# Fitting an antibody to a winged helix protein

A surface that mixes acidic side chains, arginines and greasy patches poses an awkward chemical problem. A binder must cover the nonpolar parts while giving each polar group it buries a partner to replace lost water. Here the surface belongs to a winged helix DNA-binding protein from Hephaestia caeni, and the binder is an antibody Fv.

Target: MAAADASEPAMGGEVSSVGAEDDAATLAAGVQVIMRMRSLRSNFFEETLFADPAWDMMLDLMEARLRRTKVSISSLCAAGRVPATTALRWVKTLTEKGILVRRPDAGDRRRVYVELSDSAAEAMMGWLSVARQHLVRAAA

Starting design: VH: EVQLVESGGGLVQPGGSLRLSCAASGFYIILYEMHWVRQSPGKGLEWVARIIPSLGDTRYADSVKGRFTISADTSKNTAYLQMNSLRAEDTAIYYCSRTSSTSDGGLDYWGQGTLVTVSS VL: DIQMTQSPILLSASVGDRVTITCRASQDIYYYLAWYQQRTNGSPRLLIYSADDLYSGVPSRFSGSRSGTDFTLTISSLQPEDEADYYCQQYDSDLFTFGAGTKVEIK

Folding the sequences together gives this model.
């Protein structure tokens, strides 16, 4: 449930800022749309033309962070849409660069899930805020 | 450059009310859990409340449940503690802190605290 | 509530000494324990999380360990700036609880 956002009218006299629509559910839905638009390319072009597994993995984890859901390594590899060995190599690289962290699951201590590091999540939140501002300005 | 700045403390009579604010900068509170922890003069730390702003999920210590309300305004990047029906034992320095959303970890950044004195 | 029993309440030691502070949980909390330092007139500062993980920027002379429900904070060689109050805190449950604290003094 979104807790945000208050009070400012959308278009009557003033355009609402990104902050007015930045509750977690709205932001997560925006990330999901971005991922869907990227995946639609494979309906029209060979998917291997557009391999960017690092970004696709980071988008998946950003949505998960906003929704407070857990992501397994296998689910994350699938989000990268490349062969499993290539996906696992990217998970290792992103972990070494401090973009991903691995966590034991508090509810099931035998499970390990993957998250964005705090610094990566902050950077992605900043990117998302700016991107949404550009879209709002273009529609005006 | 992560900073948390508490404000709103002061002197209040028993039964009174006070609202504390925790202004965050250098991070987006929607990505974290926000906590209040208090410390009575000459005593230890006591956890008070937390909110997960992305979910609106709240939890309270038994000593304050029903009297205190934690909230967050993500558009202002600020957390709040509404304290009602204040008692002498609520006299304390109130710290705002955060826990990483990736934490199984502790409270990694703390504000300077704001003093609440409940006295007749 | 999970009770955290911290000892000693007061510890007096010399610069260079190895200092050990103990915290016992009233039930199994796995590794979900943090240690904090609070200097006089200062805010708490995270030292150790997950029982034995050193927080970024904390000197390596600090370490943590777990044996069952017993947790230990160790300062391998006490420095003058380590004079402070130290608290353990469990976060296994939604209702966080702190130990009563240990005051560390330099002789």
């Amino acid at each position: 449930m979104a807790a945000a956002d208050a009070s400012e009218p959308a278009m009557g006299g003033e355009v609402s800022s990104v902050g007015a629509e930045d509750d977690a559910a709205t932001l997560a839905a925006g990330v999901q749309v971005i991922m869907r638009m990227r995946s639609l390319r494979s309906n029209f072009f060979e998917e291997t033309l557009f391999a960017d597994p690092a970004w696709d993995m980071m988008l998946d984890l950003m949505e998960a962070r906003l929704r407070r859901t857990k992501v397994s390594i296998s689910s994350l590899c699938a989000a990268g849409r490349v062969p499993a060995t290539t996906a696992l190599r990217w998970v290792k690289t992103l972990t070494e660069k401090g973009i991903l962290v691995r966590r034991p699951d508090a509810g099931d201590r035998r499970r390990v899930y993957v998250e964005l590091s705090d610094s990566a999540a902050e950077a992605m939140m900043g990117w998302l805020s700016v991107a949404r501002q550009h879209l709002v300005r273009a529609a005006a | 450059e992560v900073q948390l700045v508490e404000s709103g403390g002061g002197l209040v009579q028993p039964g009174g009310s006070l609202r504390l604010s925790c202004a965050a900068s250098g991070f987006y509170i929607i990505l974290y859990e926000m906590h209040w922890v208090r410390q009575s003069p000459g005593k230890g730390l006591e956890w008070v409340a937390r909110i997960i702003p992305s979910l609106g999920d709240t939890r309270y210590a038994d000593s304050v449940k029903g009297r205190f309300t934690i909230s967050a305004d993500t558009s202002k990047n600020t957390a709040y503690l509404q304290m009602n029906s204040l008692r002498a034992e609520d006299t304390a320095i109130y710290y705002c802190s955060r826990t990483s959303s990736t934490s199984d970890g502790g409270l990694d950044y703390w504000g300077q605290g704001t003093l609440v004195t409940v006295s007749s | 509530d999970i009770q955290m029993t911290q000892s000693p309440i007061l510890l007096s030691a010399s610069v260079g000494d190895r200092v050990t502070i103990t915290c016992r949980a009233s039930q199994d909390i796995y590794y979900y324990l943090a240690w904090y330092q609070q200097r006089t007139n200062g805010s708490p500062r995270l030292l150790i999380y997950s029982a034995d993980d050193l927080y970024s920027g904390v000197p390596s002379r600090f370490s943590g360990s777990r044996s069952g429900t017993d947790f230990t904070l160790t300062i391998s060689s006490l420095q003058p700036e380590d004079e402070a109050d130290y608290y353990c805190q469990q976060y296994d449950s939604d209702l966080f609880t702190f130990g009563a604290g240990t005051k560390v003094e330099i002789k």

All structures and binding outcomes here are computed, and none has been measured.

HC and LC mark the antibody's heavy and light chains, each numbered sequentially, and unprefixed residues belong to the target. Each design is compared with the working design, the best so far.

## HC L31I and HC S101R

Q: What do HC L31I in CDR-H1 and HC S101R in CDR-H3 do together?

A: Predicted affinity falls sharply. HC L31 nestles among R65, A121, E122 and M125, while HC S101 only grazes R65, E115 and D118. The variant cannot be placed reliably, so its contacts are unknown. Either isoleucine's branching or arginine's bulk could be responsible.

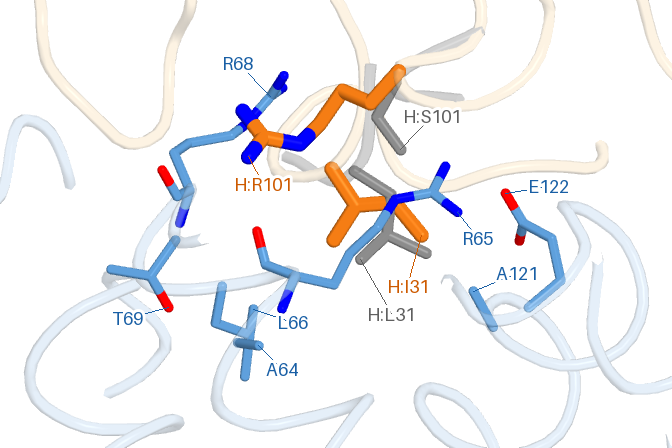
HC L31I and HC S101R overlaid on the earlier pose near R65, A121 and E122, with old side chains gray, new ones orange and target residues blue. Here and below, any dashes link polar atoms that lie close in one sampled model; the text follows the consensus of the predictions, so the two can differ.

## HC Y28N and HC Y32W

Q: How do HC Y28N and HC Y32W affect CDR-H1?

A: The predicted effect is neutral, and neither change is kept. HC N28 retains the backbone hydrogen bond to E122 and the contact with M125, trading contact with G126 for further bonding to E122. HC W32 preserves tyrosine's hydrogen bonds to R68 and E122 but lies less closely against E122. Gains and losses may simply cancel.

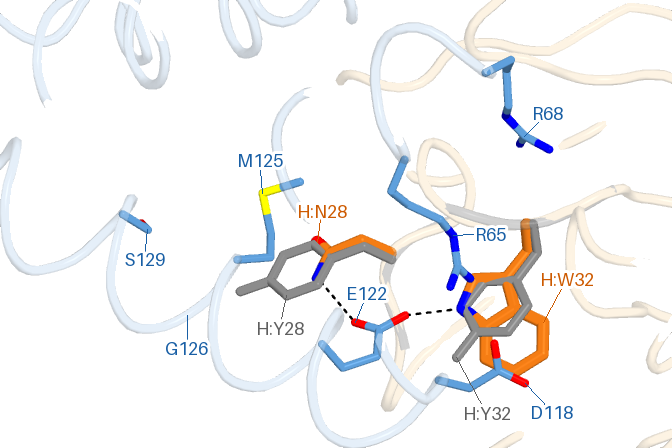
HC Y28N and HC Y32W with R68, D118, E122 and M125.

## HC S54L

Q: What happens with HC S54L in CDR-H2?

A: The predicted effect is strongly negative. HC S54 hydrogen-bonds to R68, which a leucine side chain cannot do. No dependable binding arrangement emerges, so lost bonding and added bulk remain only possible causes.

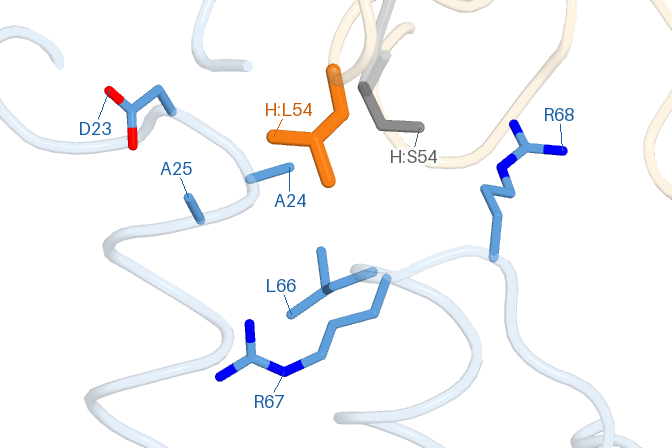
HC S54L overlaid on the earlier pose near L66, R67 and R68.

## LC Y30G

Q: What follows when LC Y30G removes a ring from CDR-L1?

A: Predicted affinity rises, and this becomes the working design. The tyrosine rests against R109, whereas glycine merely brushes A106. The antibody resettles, and HC S54 now touches L66 and hydrogen-bonds to its backbone, while HC L55 reaches R67. Removing the ring may let the heavy chain seat better.

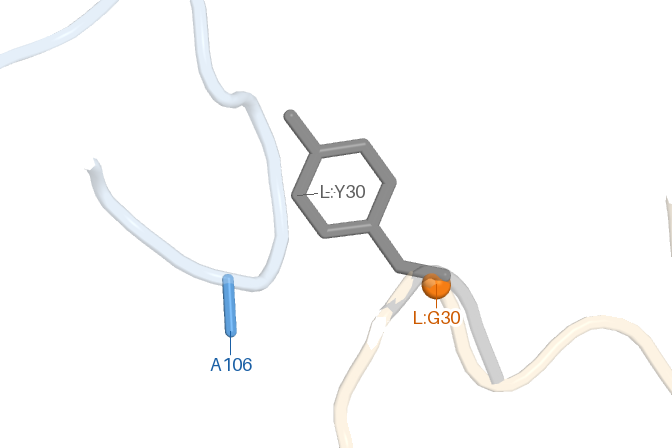
LC Y30G near A106, with the old binder overlaid on the new pose.

## HC S54K and HC S100R

Q: How does the interface take HC S54K and HC S100R, two added positive charges?

A: Predicted affinity drops steeply. The serines hydrogen-bond to the L66 backbone and to D118, respectively, and their replacements yield no trustworthy pose. Arginine could in principle pair with D118, but these sites may lack room for long side chains. Neither change can be blamed alone.

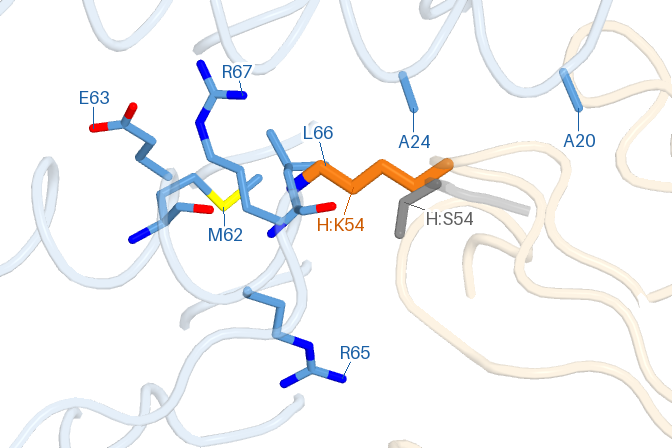
HC S54K overlaid on the earlier pose near R65, L66 and R67.

## LC S50W and LC D52N

Q: What comes of LC S50W and LC D52N in CDR-L2?

A: The predicted effect is heavily negative. LC W50 leans against R103, P104 and A106 but gives up serine's backbone hydrogen bond to R109. Neutral LC N52 cannot keep aspartate's salt bridge to R109. The antibody moves, gaining a hydrogen bond from HC S101 to D118 but losing its CDR-H2 contacts with L66 and R67. The new packing apparently cannot repay these losses.

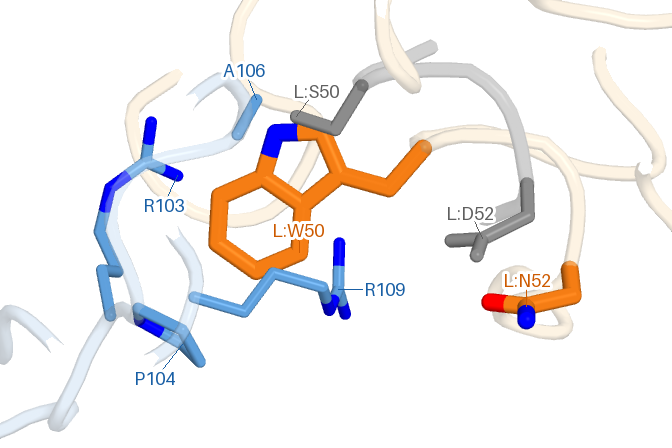
LC S50W and LC D52N with R103, P104, A106 and R109.

## HC G106A

Q: Does HC G106A, an extra methyl group in CDR-H3, matter?

A: The predicted effect is negative. Neither residue touches the target consistently, so contacts do not explain it. The binder does change position, perhaps because the loop needs a backbone shape that glycine adopts more easily.

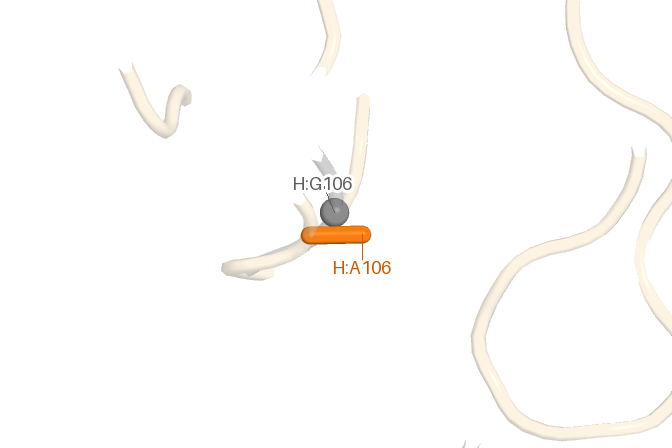
HC G106A, with no target residue close enough to draw.

## LC Y32R and LC S50N

Q: What do LC Y32R in CDR-L1 and LC S50N in CDR-L2 bring?

A: The predicted effect is positive, and both join LC Y30G in the working design. LC Y32 hydrogen-bonds to D105 and the G107 backbone. Arginine gives up G107 but forms a salt bridge with D105 and stays against A106, despite the positive K70 nearby. LC N50 keeps the backbone hydrogen bond to R109. The charge pair is a plausible benefit, though this comparison cannot divide the credit.

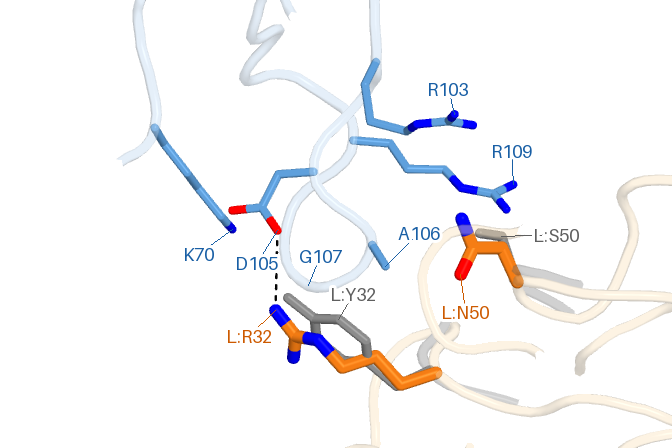
LC Y32R and LC S50N with K70, D105, A106 and R109.

## HC T102S

Q: What if HC T102S takes a methyl group out of CDR-H3?

A: Predicted affinity falls. Both residues hydrogen-bond to D118 through backbone and side chain, but the antibody shifts and neighboring HC S101 loses its bond to the L116 backbone. Threonine's branch may help hold the loop in register.

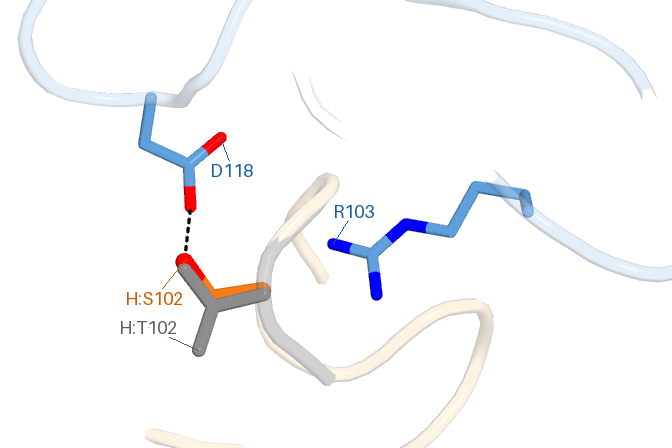
HC T102S with R103 and D118.

## HC D104P

Q: How does CDR-H3 respond to HC D104P?

A: There is a large fall in predicted affinity. The aspartate only skims R103 and A106, and proline makes no lasting contact. As the binder moves, HC S101 loses its backbone bond to R103 and HC S54 leaves L66. Proline's constrained backbone probably reshapes the loop.

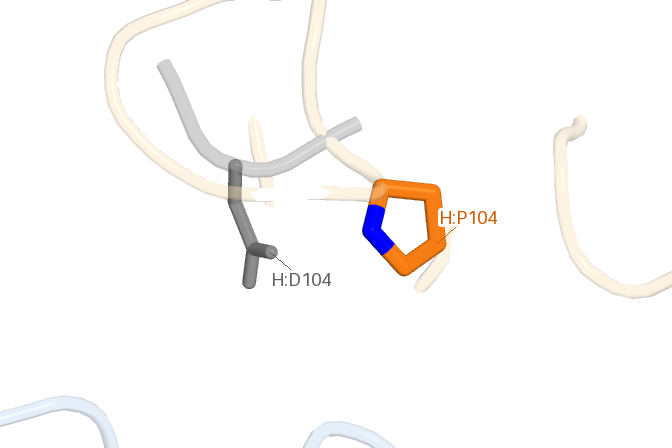
HC D104P, with the old binder overlaid on the new pose and no target residue close enough to draw.

## HC S54L and LC G30S

Q: What does HC S54L do alongside LC G30S?

A: Predicted affinity falls a long way. HC L54 touches A24 and L66 but forfeits the hydrogen bond to L66, while LC S30 gains bonds to the A106 and G107 backbone. In the altered pose, HC Y32 stops packing against E122, HC L55 leaves R68, and HC S101 loses its backbone bond to D118. Leucine is suspect given its earlier result, but LC G30S is not tested alone.

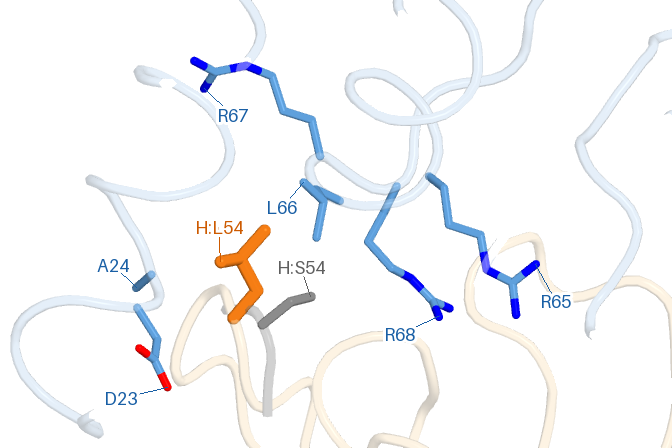
HC S54L with A24, L66, R67 and R68.

## HC I51S and LC Y31H

Q: What results from HC I51S in CDR-H2 with LC Y31H in CDR-L1?

A: The predicted effect is sharply negative. LC Y31 lies against A106 and R109 and shares a backbone hydrogen bond with A106, whereas histidine holds no steady contact. The LC R32 salt bridge and the bond from HC S101 to L116 also vanish. HC position 51 stays off the target with either residue, but could contribute by supporting its loop.

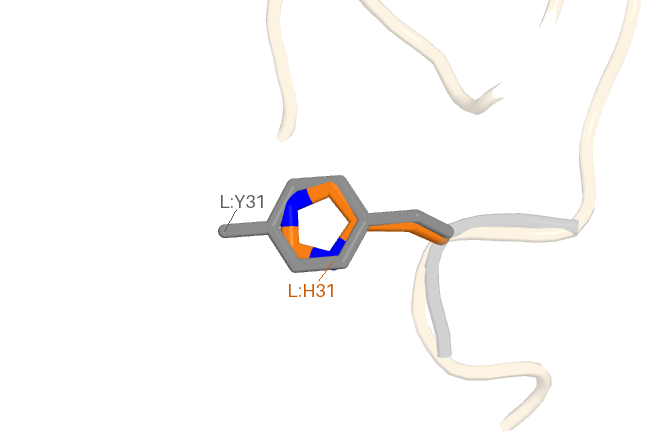
LC Y31H, with the old binder overlaid on the new pose and no target residue close enough to draw.

## LC D52Y

Q: What happens when LC D52Y swaps an acid for a ring?

A: Predicted affinity drops greatly. The salt bridge to R109 disappears, and tyrosine finds no stable partner. The binder repositions, and although HC S101 gains a bond to R103, LC Y31 leaves A106 and LC R32 parts from D105. Together with the LC D52N design, this suggests that the negative charge anchors the light chain.

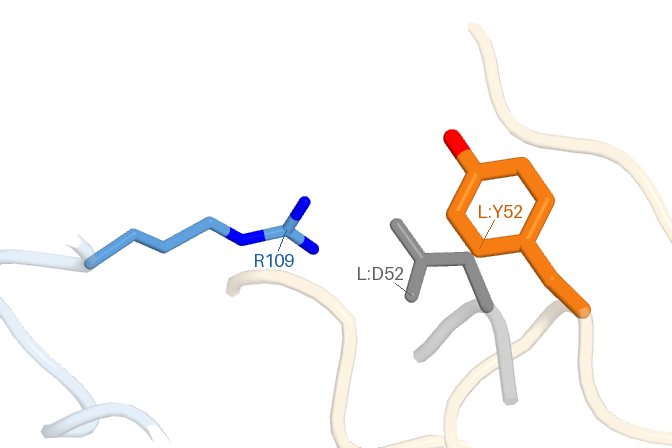
LC D52Y with R109.

## LC N50S

Q: What does LC N50S, restoring the original serine, do?

A: Predicted affinity falls. The backbone hydrogen bond to R109 fades to a glancing contact, and LC R32 loses its salt bridge with D105. Asparagine therefore helps when LC R32 is present, possibly by keeping both loops aligned with their partners.

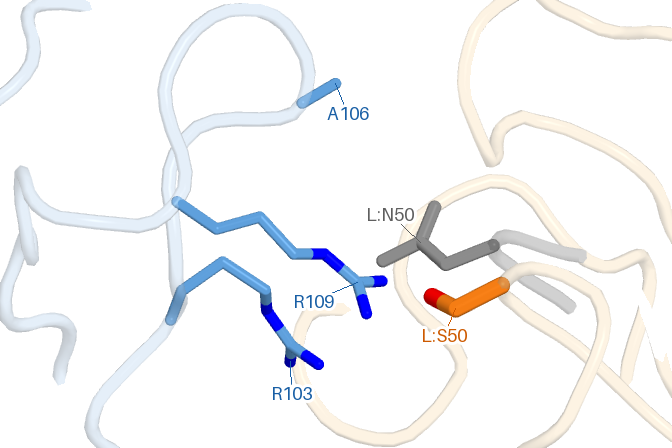
LC N50S with R103, A106 and R109.

## The final design

The best design overall carries LC Y30G, LC Y32R and LC S50N, with the heavy chain unchanged. Its predicted affinity is far above that of the start, and its interface is modelled with confidence.

Final design: VH: EVQLVESGGGLVQPGGSLRLSCAASGFYIILYEMHWVRQSPGKGLEWVARIIPSLGDTRYADSVKGRFTISADTSKNTAYLQMNSLRAEDTAIYYCSRTSSTSDGGLDYWGQGTLVTVSS VL: DIQMTQSPILLSASVGDRVTITCRASQDIGYRLAWYQQRTNGSPRLLIYNADDLYSGVPSRFSGSRSGTDFTLTISSLQPEDEADYYCQQYDSDLFTFGAGTKVEIK

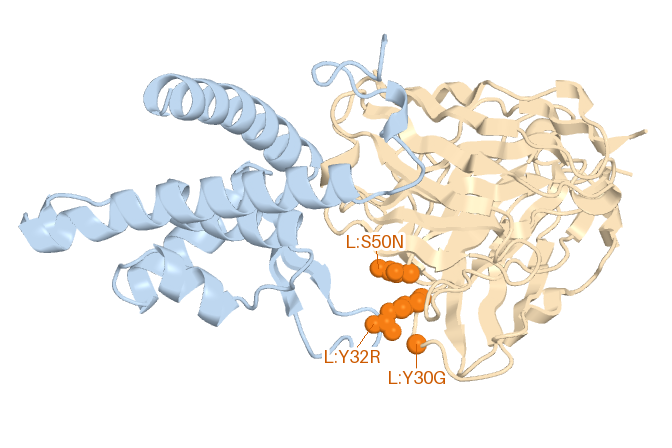
The final complex, with the target pale blue, the binder pale orange and side chains that differ from the start shown as orange spheres.

## What this target wants

Along the loop from D105 to R109, the predictions favor complementary charges: LC D52 facing R109, and LC R32 facing D105 with support from LC N50. They also favor an aromatic LC Y31 against A106 and R109, and glycine over tyrosine at LC position 30.

On the heavy chain, the modelled interface uses nonpolar HC I30 and HC L31 against M125, with HC Y28 and HC Y32 bonding to E122, though that pair tolerates asparagine and tryptophan together. HC E33 pairs with R68. Small hydroxyl side chains appear to suit the rest: HC S54 at L66, and HC S100, HC S101 and HC T102 around D118.

The predictions argue against enlarging those serines, removing the charge of LC D52, or disturbing CDR-H3 at HC T102, HC D104 and HC G106, where loop shape seems to matter as much as direct contact.